Interviewer: The starting design is an antibody Fv against a bacterial bleomycin resistance protein.

The target sequence is: MSDTATRFLSAVPALASLDIQRSVDFFCSVLGFSQVHAAQGEYGIVSSGPVEIHFWACSEPHIAANTSCRVQVEGIEALHAVCQAAGVVHPAAPLGARPWGSTEFGALDPDKNLVTFFQRNVA

The starting design is: VH: QVQLVQSGAEVKKPGASVKVSCKGSGYTFKYAYIHWVRQAPGQRLEWIGEILPTTGIKRYNQKFKGRVTLTVDISASTAYMELSSLRSEDTAVYYCARDKEYINVAEIWGQGTLVTVSS VL: DVVMTQSPLSLPVTPGEPASISCRSSQSLLNINGYSFVNWYLQKPGQSPQLLIYGVSNRASGVPDRFSGSGSGTDFTLKISRVEAEDVGVYYCMQDDVDQDTFGQGTKVEIK

Structure prediction before any mutation:
């Protein structure tokens, strides 16, 4: 018998990185995250408010190019404008409404991980 | 301005090696892949390989594996491509190119280095 | 190796007219994230290649909006809405998605 019921609180994506400091710098300089950890080139952590993303060191480009995560945001149009100006918007995932009740766009990080930003519509 | 300046033309005999340099200026050298591409006279562009300066991660065209070595001197902002066991069919213009910052695509190209291999 | 096949290989044009160049890959270039890494370069006479389009449809910095790219899977297209005299040269498609980077044969665009 369980003594305490389980309660799930959050999840933290971990993306493959070919250069930890480069990944951290991209998320901070382009996407407006803050660096939490980047020591020794093995692991990286960035945050923005309640959102935290980790990076693990990888030497295989194809692994990074085929990993992804989803990040919920507010102000998605402003973020899209920043990503568009930086040229990192996924061409098959432009900003638009989706039938499941969100507005979304995809961005590619330096290692070609797909980060899908979404904002839930009023429902 | 972001620039890549390559070393001058070389004439080599078959069996020798050549080392082409590619010096970058006007940007942080370490974050962008450096690509190497060649073009034999009248032929298409041919990818040789690429290197990520900070980690040393490399990819080579298998056609050249065993004969090509890519290296970087970050403090000198210079990438190098060495091709050994040269043959007459290695006569080509050799280009270096740098990725667009944070996007893996060769955007900034050097002026090219003609390597001529003849007896 | 992925083979990139361009068509046509020679494209005589009249300035002001549209032009279209096809590039077909020997296998699908669509990755799990739904992205194809297909790029287009222009090599003007006597010059190094210059990037026109990356990631199928993104125009590189400073490239005029008369250039556009499209496609997915195995079929990719570069279009020039109104050709200008400075657009002459050899156009290459290139993939850096699967295994080793490969270029198409080139399409020579020249004034009629």
């Amino acid at each position: 018998m369980s003594d305490t019921a389980t309660r799930f609180l959050s999840a933290v994506p971990a993306l493959a990185s070919l250069d930890i400091q480069r990944s951290v710098d991209f998320f901070c300089s382009v996407l407006g995250f803050s660096q939490v950890h980047a020591a020794q080139g093995e692991y990286g952590i960035v945050s923005s408010g309640p959102v935290e993303i980790h990076f693990w060191a990888c030497s295989e480009p194809h692994i990074a190019a085929n990993t992804s995560c989803r990040v919920q945001v507010e102000g998605i149009e402003a973020l899209h404008a920043v990503c568009q100006a930086a040229g990192v918007v996924h061409p098959a995932a432009p900003l638009g409404a989706r039938p499941w009740g969100s507005t979304e766009f995809g961005a590619l990080d330096p290692d070609k991980n797909l980060v899908t930003f979404f904002q839930r519509n009023v429902a | 301005q972001v620039q890549l300046v390559q070393s001058g033309a070389e004439v080599k005999k078959p069996g020798a090696s050549v080392k082409v340099s590619c010096k970058g200026s006007g940007y942080t050298f370490k974050y962008a892949y450096i690509h190497w591409v060649r073009q034999a006279p009248g032929q298409r562009l041919e990818w040789i390989g690429e290197i990520l300066p900070t980690t040393g991660i490399k990819r080579y065209n298998q056609k050249f594996k065993g004969r090509v070595t890519l290296t970087v001197d970050i403090s000198a902002s210079t990438a190098y491509m060495e091709l050994s066991s040269l043959r007459s069919e290695d006569t080509a213009v050799y280009y270096c190119a740098r990725d667009k910052e944070y996007i893996n695509v060769a955007e900034i190209w050097g002026q090219g280095t003609l390597v001529t291999v003849s007896s | 190796d992925v083979v990139m096949t361009q068509s046509p290989l020679s494209l005589p044009v009249t300035p002001g007219e549209p032009a279209s160049i096809s590039c077909r890959s020997s296998q699908s270039l669509l990755n799990i994230n739904g992205y194809s890494f297909v790029n287009w370069y222009l090599q003007k006479p006597g010059q190094s290649p210059q990037l026109l389009i990356y990631g199928v449809s993104n125009r590189a910095s400073g490239v005029p909006d008369r250039f556009s790219g499209s496609g997915s899977g195995t079929d990719f297209t570069l279009k020039i809405s109104r050709v200008e005299a400075e657009d002459v040269g050899v156009y290459y498609c290139m993939q850096d998605d699967v295994d080793q980077d490969t270029f198409g044969q080139g399409t020579k665009v020249e004034i009629k």

Numbering runs sequentially along each chain. How does the antibody sit?

Designer: Every structure and outcome here is a computed prediction, with no binding measured. In the model, heavy-chain Tyr31, Leu52, Thr54, Thr55 and Ile57 gather around target Leu18, Asp19, Arg22 and Asp25. Heavy-chain Tyr102, in CDR-H3, lies against the target helix bearing Arg22, Phe26 and Val30, while heavy-chain Ile103 rests on target Gly87 and Val88.

Light-chain Asn33 and Tyr35, in CDR-L1, reach target His90 and its surroundings, and light-chain Asp96 forms a salt bridge with target Lys112.

Interviewer: Is the heavy-chain Thr54Ser variant going to bind the target worse?

Designer: No, it is predicted to bind about equally. Both side chains carry a hydroxyl, and this CDR-H2 position keeps its hydrogen bond to target Asp19. Threonine's methyl group seems to add little. The starting design remains the best design so far.

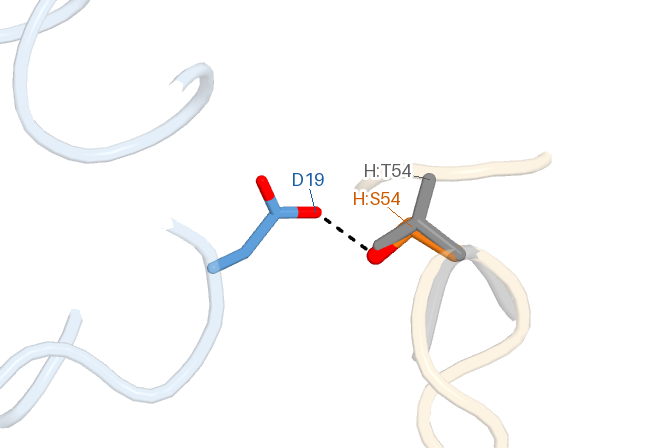
Heavy-chain Thr54Ser, with the old side chain in gray, the new one in orange and target Asp19 in blue. In every panel, a dashed line is a polar contact in that particular model; the text counts only contacts that most of the models share.

Interviewer: Will heavy-chain Pro53Val let the binder engage the target more strongly?

Designer: Yes, more strongly in the prediction. Neither residue keeps a steady contact with the target. Elsewhere, heavy-chain Tyr31 picks up target Gln21 and heavy-chain Tyr102 hydrogen-bonds to target Ser29, while heavy-chain Asn104 leaves target Lys112. Removing proline's backbone constraint may let CDR-H2 and its neighbours settle differently. Valine is carried forward.

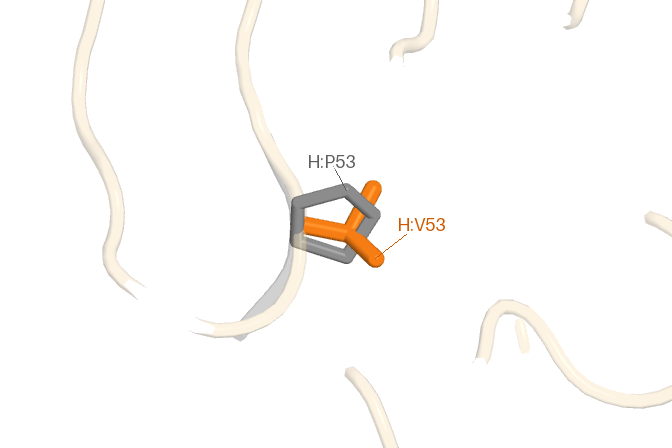
Heavy-chain Pro53Val, with no target residue near enough to draw.

Interviewer: Is complex formation favoured or disfavoured by heavy-chain Leu52Tyr and Thr55Ala with light-chain Asn33Glu?

Designer: Strongly disfavoured, according to the model, which cannot place this variant reliably. Beforehand, heavy-chain Leu52 touches target Leu18, heavy-chain Thr55 touches target Asp19, and light-chain Asn33 hydrogen-bonds to the target backbone at Ala65 and Thr67. A charged glutamate side chain cannot donate hydrogen bonds as an amide does, which may matter, but the trial cannot separate the mutations. All are dropped.

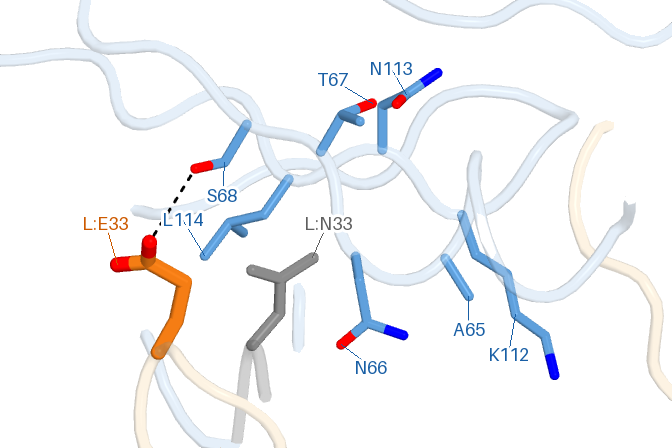
Light-chain Asn33Glu among target Ala65, Thr67, Lys112 and Leu114.

Interviewer: What's the likely effect of heavy-chain Tyr31Asn and Tyr33Arg with light-chain Asn33Tyr?

Designer: Likely a large loss in predicted binding, with no dependable pose to inspect. Heavy-chain Tyr31 gives up a ring that lies along target Gln21, Arg22 and Asp25. The new arginine brings positive charge to a position near target Arg22, and the light chain swaps a small hydrogen-bonding amide for a bulky ring. Any of these could hurt, and none is kept.

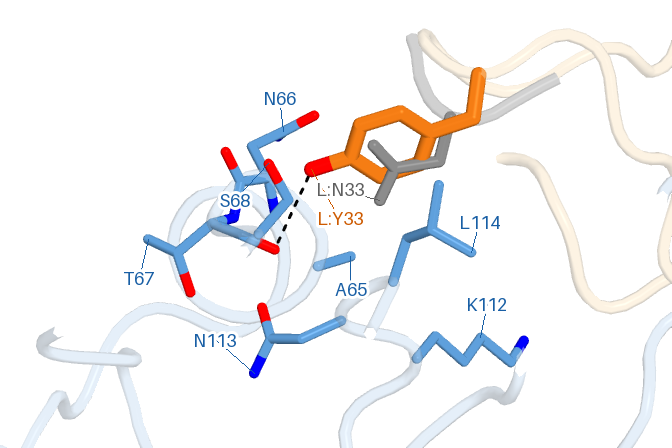
Light-chain Asn33Tyr among target Ala65, Thr67, Lys112 and Leu114.

Interviewer: Rate light-chain Phe37Leu as positive, negative or null for affinity.

Designer: Positive, most likely, and the predicted gain is large. The phenylalanine in CDR-L1 presses against target Leu108 and Lys112, whereas leucine meets target Pro91 and Leu108. Light-chain Asn33 gains a hydrogen bond to the backbone of target Lys112, heavy-chain Thr55 gains one to the backbone of target Leu18, and heavy-chain Tyr102 reaches target Asp25. Light-chain Tyr35 does lose target Leu108, but the smaller hydrophobic side chain may let both chains seat better. This becomes the best design so far.

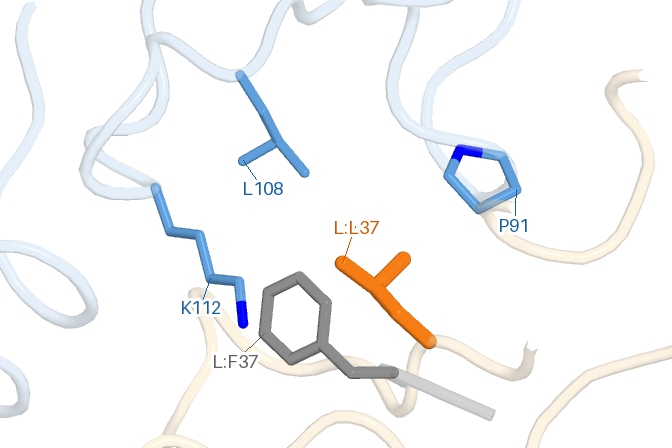
Light-chain Phe37Leu beside target Pro91, Leu108 and Lys112.

Interviewer: Is the light-chain Ile32Thr variant going to bind worse?

Designer: Yes, much worse in the prediction. Isoleucine only grazes target Ala65. Threonine hydrogen-bonds through its backbone to target Asn66, while light-chain Val98 loses its contact with target Ala65. These small shifts do not explain so large a loss. Isoleucine stays.

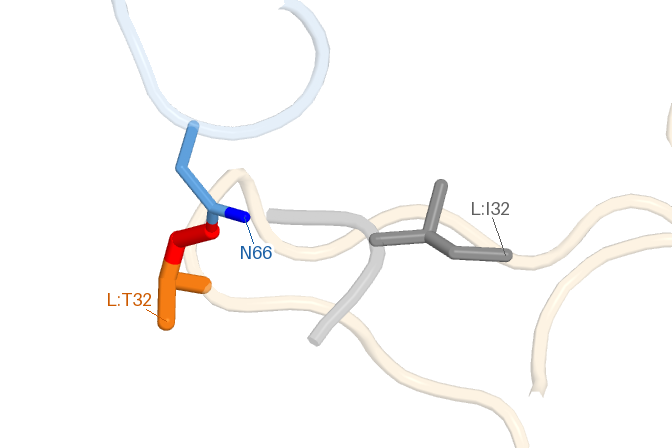
Light-chain Ile32Thr near target Asn66, with the old binder laid onto the new pose.

Interviewer: Will heavy-chain Ile103Arg let the binder engage the target more strongly?

Designer: No, far less strongly, the model predicts, and it finds no convincing placement. Isoleucine offers a compact, nonpolar surface to target Gly87 and Val88. A long, charged arginine is probably hard to accommodate against that uncharged stretch of loop. The mutation is discarded.

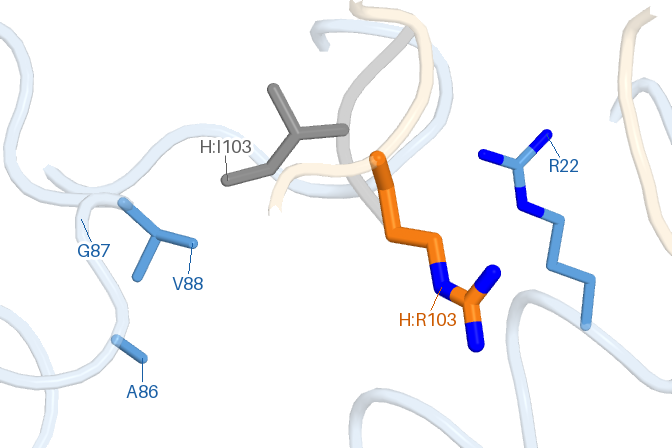
Heavy-chain Ile103Arg laid onto the earlier design's pose, near target Arg22, Ala86, Gly87 and Val88.

Interviewer: Is complex formation favoured or disfavoured by light-chain Ile32Pro?

Designer: Neither; predicted formation is essentially unaffected. A faint contact with target Ala65 gives way to a faint one with target Asn66, and heavy-chain Leu52 gains target Arg22. Since proline is tolerated and threonine is not, nonpolar character or loop shape may matter more here than direct contact. The best design so far keeps isoleucine.

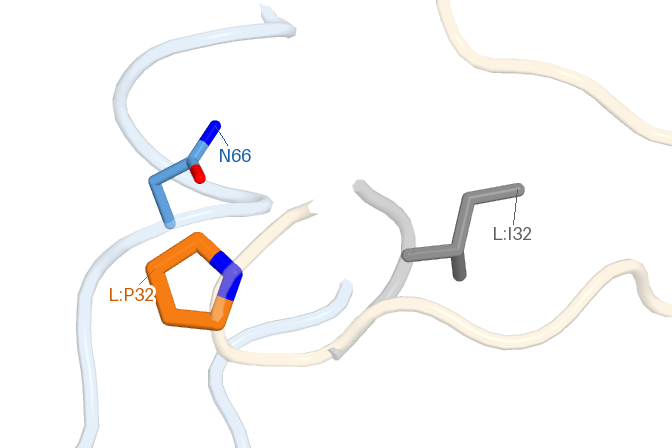
Light-chain Ile32Pro near target Asn66, with the old binder laid onto the new pose.

Interviewer: What's the likely effect of heavy-chain Lys100Tyr with light-chain Asn33Gly?

Designer: Likely a large loss in computed binding, and the pose becomes uncertain. Heavy-chain Lys100 only brushes target Arg22, whereas light-chain Asn33 hydrogen-bonds to the target backbone at Ala65 and Lys112 and leans on target Leu114. Glycine removes that side chain and can loosen the loop. That makes it a plausible cause, though the added tyrosine could also interfere. Neither is retained.

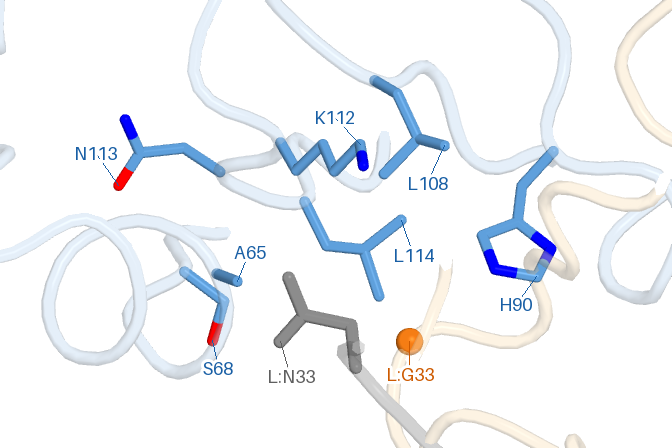
Light-chain Asn33Gly laid onto the earlier design's pose, near target Ala65, His90, Lys112 and Leu114.

Interviewer: Rate heavy-chain Tyr102Ile with light-chain Asn33Glu and Asp96Glu as positive, negative or null for affinity.

Designer: Negative, most likely, by a wide predicted margin. No trustworthy pose emerges, so only the old contacts offer clues. Isoleucine may not cover the broad patch under heavy-chain Tyr102, which spans target Arg22, Asp25, Phe26, Val30 and Pro110. Light-chain Asn33 again loses its amide, and lengthening light-chain Asp96 could disturb the salt bridge to target Lys112 despite preserving the charge. Their separate effects are unknown, and all are left behind.

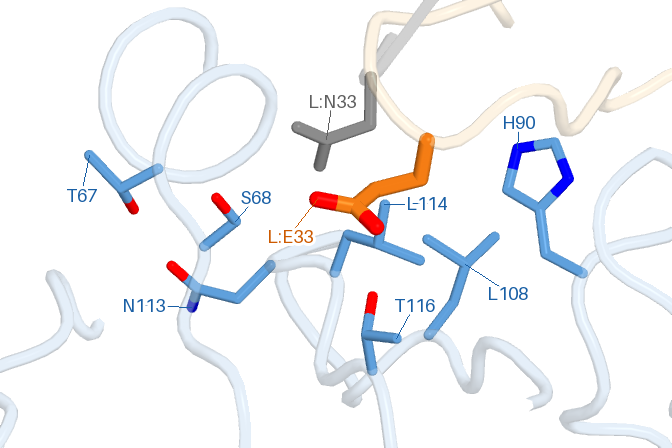
Light-chain Asn33Glu laid onto the earlier design's pose, near target Thr67, His90, Leu108 and Leu114.

Interviewer: Is the variant with heavy-chain Tyr33Thr and Thr54Ser going to bind worse?

Designer: No, it is predicted to bind better. In CDR-H1, tyrosine rests against target Arg22, which the smaller threonine hardly reaches, and heavy-chain Leu52 now contacts that arginine. Serine preserves the hydrogen bond to target Asp19. Its neutral result alone points toward removal of the ring as the useful change, but that comparison comes from an earlier design, so the credit is uncertain. Both mutations are carried forward.

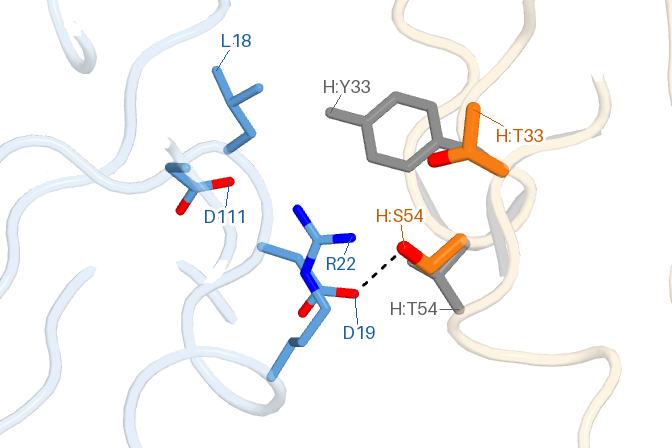
Heavy-chain Tyr33Thr and Thr54Ser with target Leu18, Asp19, Arg22 and Asp111.

Interviewer: Will the light-chain reversion Leu37Phe let the binder engage the target more strongly?

Designer: No, far less strongly in the model. The ring trades target Pro91 for target Lys112. Light-chain Asn33 loses its hydrogen bond to that lysine's backbone, and light-chain Val56 also parts from target Pro91. New contacts appear, including hydrogen bonds from light-chain Tyr54 to target Gly87 and light-chain Asp96 to target Lys112, yet they apparently do not compensate. The swap now favours leucine in both directions, and leucine stays.

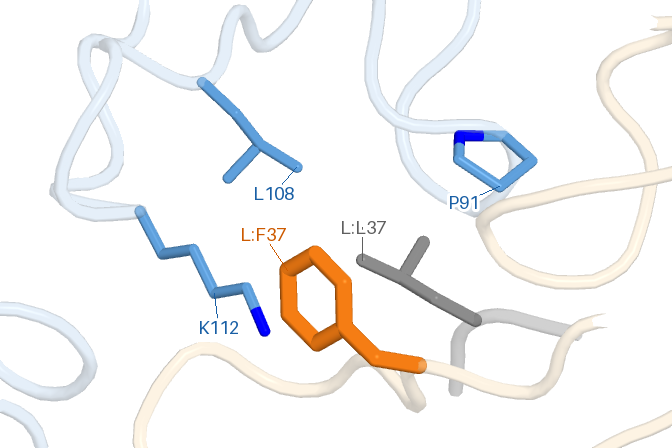
Light-chain Leu37Phe beside target Pro91, Leu108 and Lys112.

Interviewer: Is complex formation favoured or disfavoured by heavy-chain Ile103Val?

Designer: Neither; the prediction is about the same. Isoleucine sits against target Gly87 and Val88, while the shorter valine just skims them and target Ala86. Together with the arginine result, this suggests that being compact and nonpolar matters more than touching closely. Isoleucine is kept.

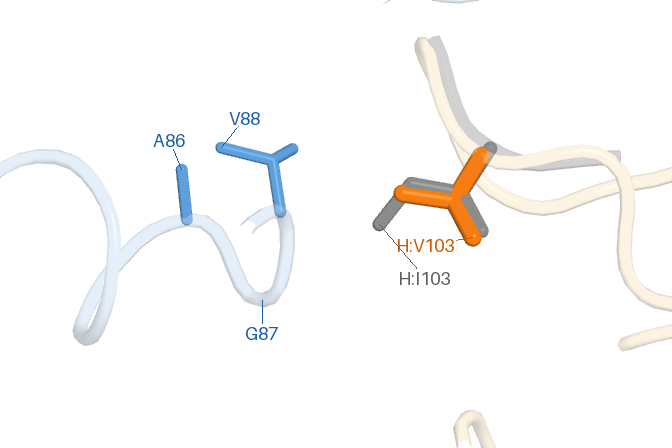
Heavy-chain Ile103Val beside target Ala86, Gly87 and Val88.

Interviewer: What's the likely effect of heavy-chain Tyr27Met and Tyr31His with light-chain Ser36Pro?

Designer: Likely a gain in predicted binding. Heavy-chain Tyr31 lies along target Gln21, Arg22 and Asp25, hydrogen-bonding to the last. Histidine instead hydrogen-bonds to target Asp19, stays against target Arg22 and bonds to it through its own backbone. Light-chain Leu37 loses target Leu108. The other mutated positions make no lasting target contact before or after, but could alter loop shape, so histidine cannot take sole credit. All are kept.

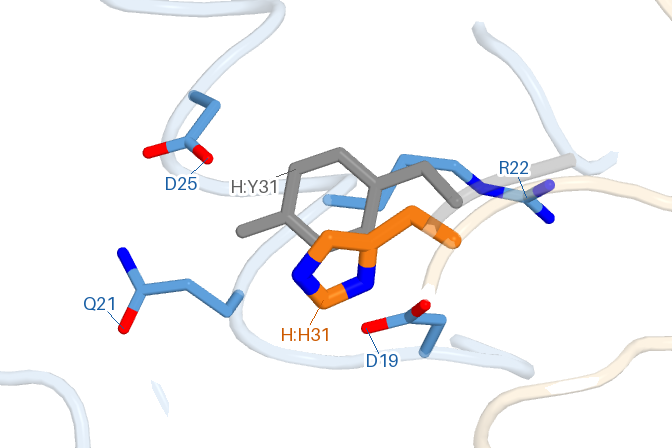
Heavy-chain Tyr31His with target Asp19, Gln21, Arg22 and Asp25.

Interviewer: Which design comes out best overall?

Designer: That one, with a confidently modelled interface and far better predicted binding than the start. It carries heavy-chain Tyr27Met, Tyr31His, Tyr33Thr, Pro53Val and Thr54Ser, plus light-chain Ser36Pro and Phe37Leu.

Its sequence is: VH: QVQLVQSGAEVKKPGASVKVSCKGSGMTFKHATIHWVRQAPGQRLEWIGEILVSTGIKRYNQKFKGRVTLTVDISASTAYMELSSLRSEDTAVYYCARDKEYINVAEIWGQGTLVTVSS VL: DVVMTQSPLSLPVTPGEPASISCRSSQSLLNINGYPLVNWYLQKPGQSPQLLIYGVSNRASGVPDRFSGSGSGTDFTLKISRVEAEDVGVYYCMQDDVDQDTFGQGTKVEIK

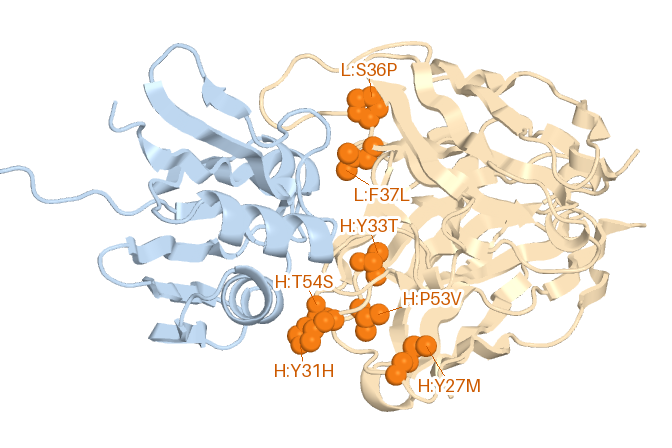
The final complex, with the target in pale blue, the binder in pale orange and side chains that differ from the start as orange spheres.

Interviewer: So what does this target want from a binder?

Designer: The predictions favour hydrogen-bonding partners for target Asp19, such as serine or threonine at heavy-chain 54 and, alongside its accompanying mutations, histidine at heavy-chain 31. They prefer valine to proline at heavy-chain 53. The favoured designs keep the ring of heavy-chain Tyr102 on the target helix and a compact nonpolar residue at heavy-chain 103.

On the light chain, they keep Asp96 paired with target Lys112, leucine at 37 against target Pro91, and the small amide of Asn33 facing the target backbone. Every trial replacing that asparagine fares far worse, though none changes it alone. The clearest things the predictions argue against are phenylalanine at light-chain 37, threonine at light-chain 32 and arginine at heavy-chain 103.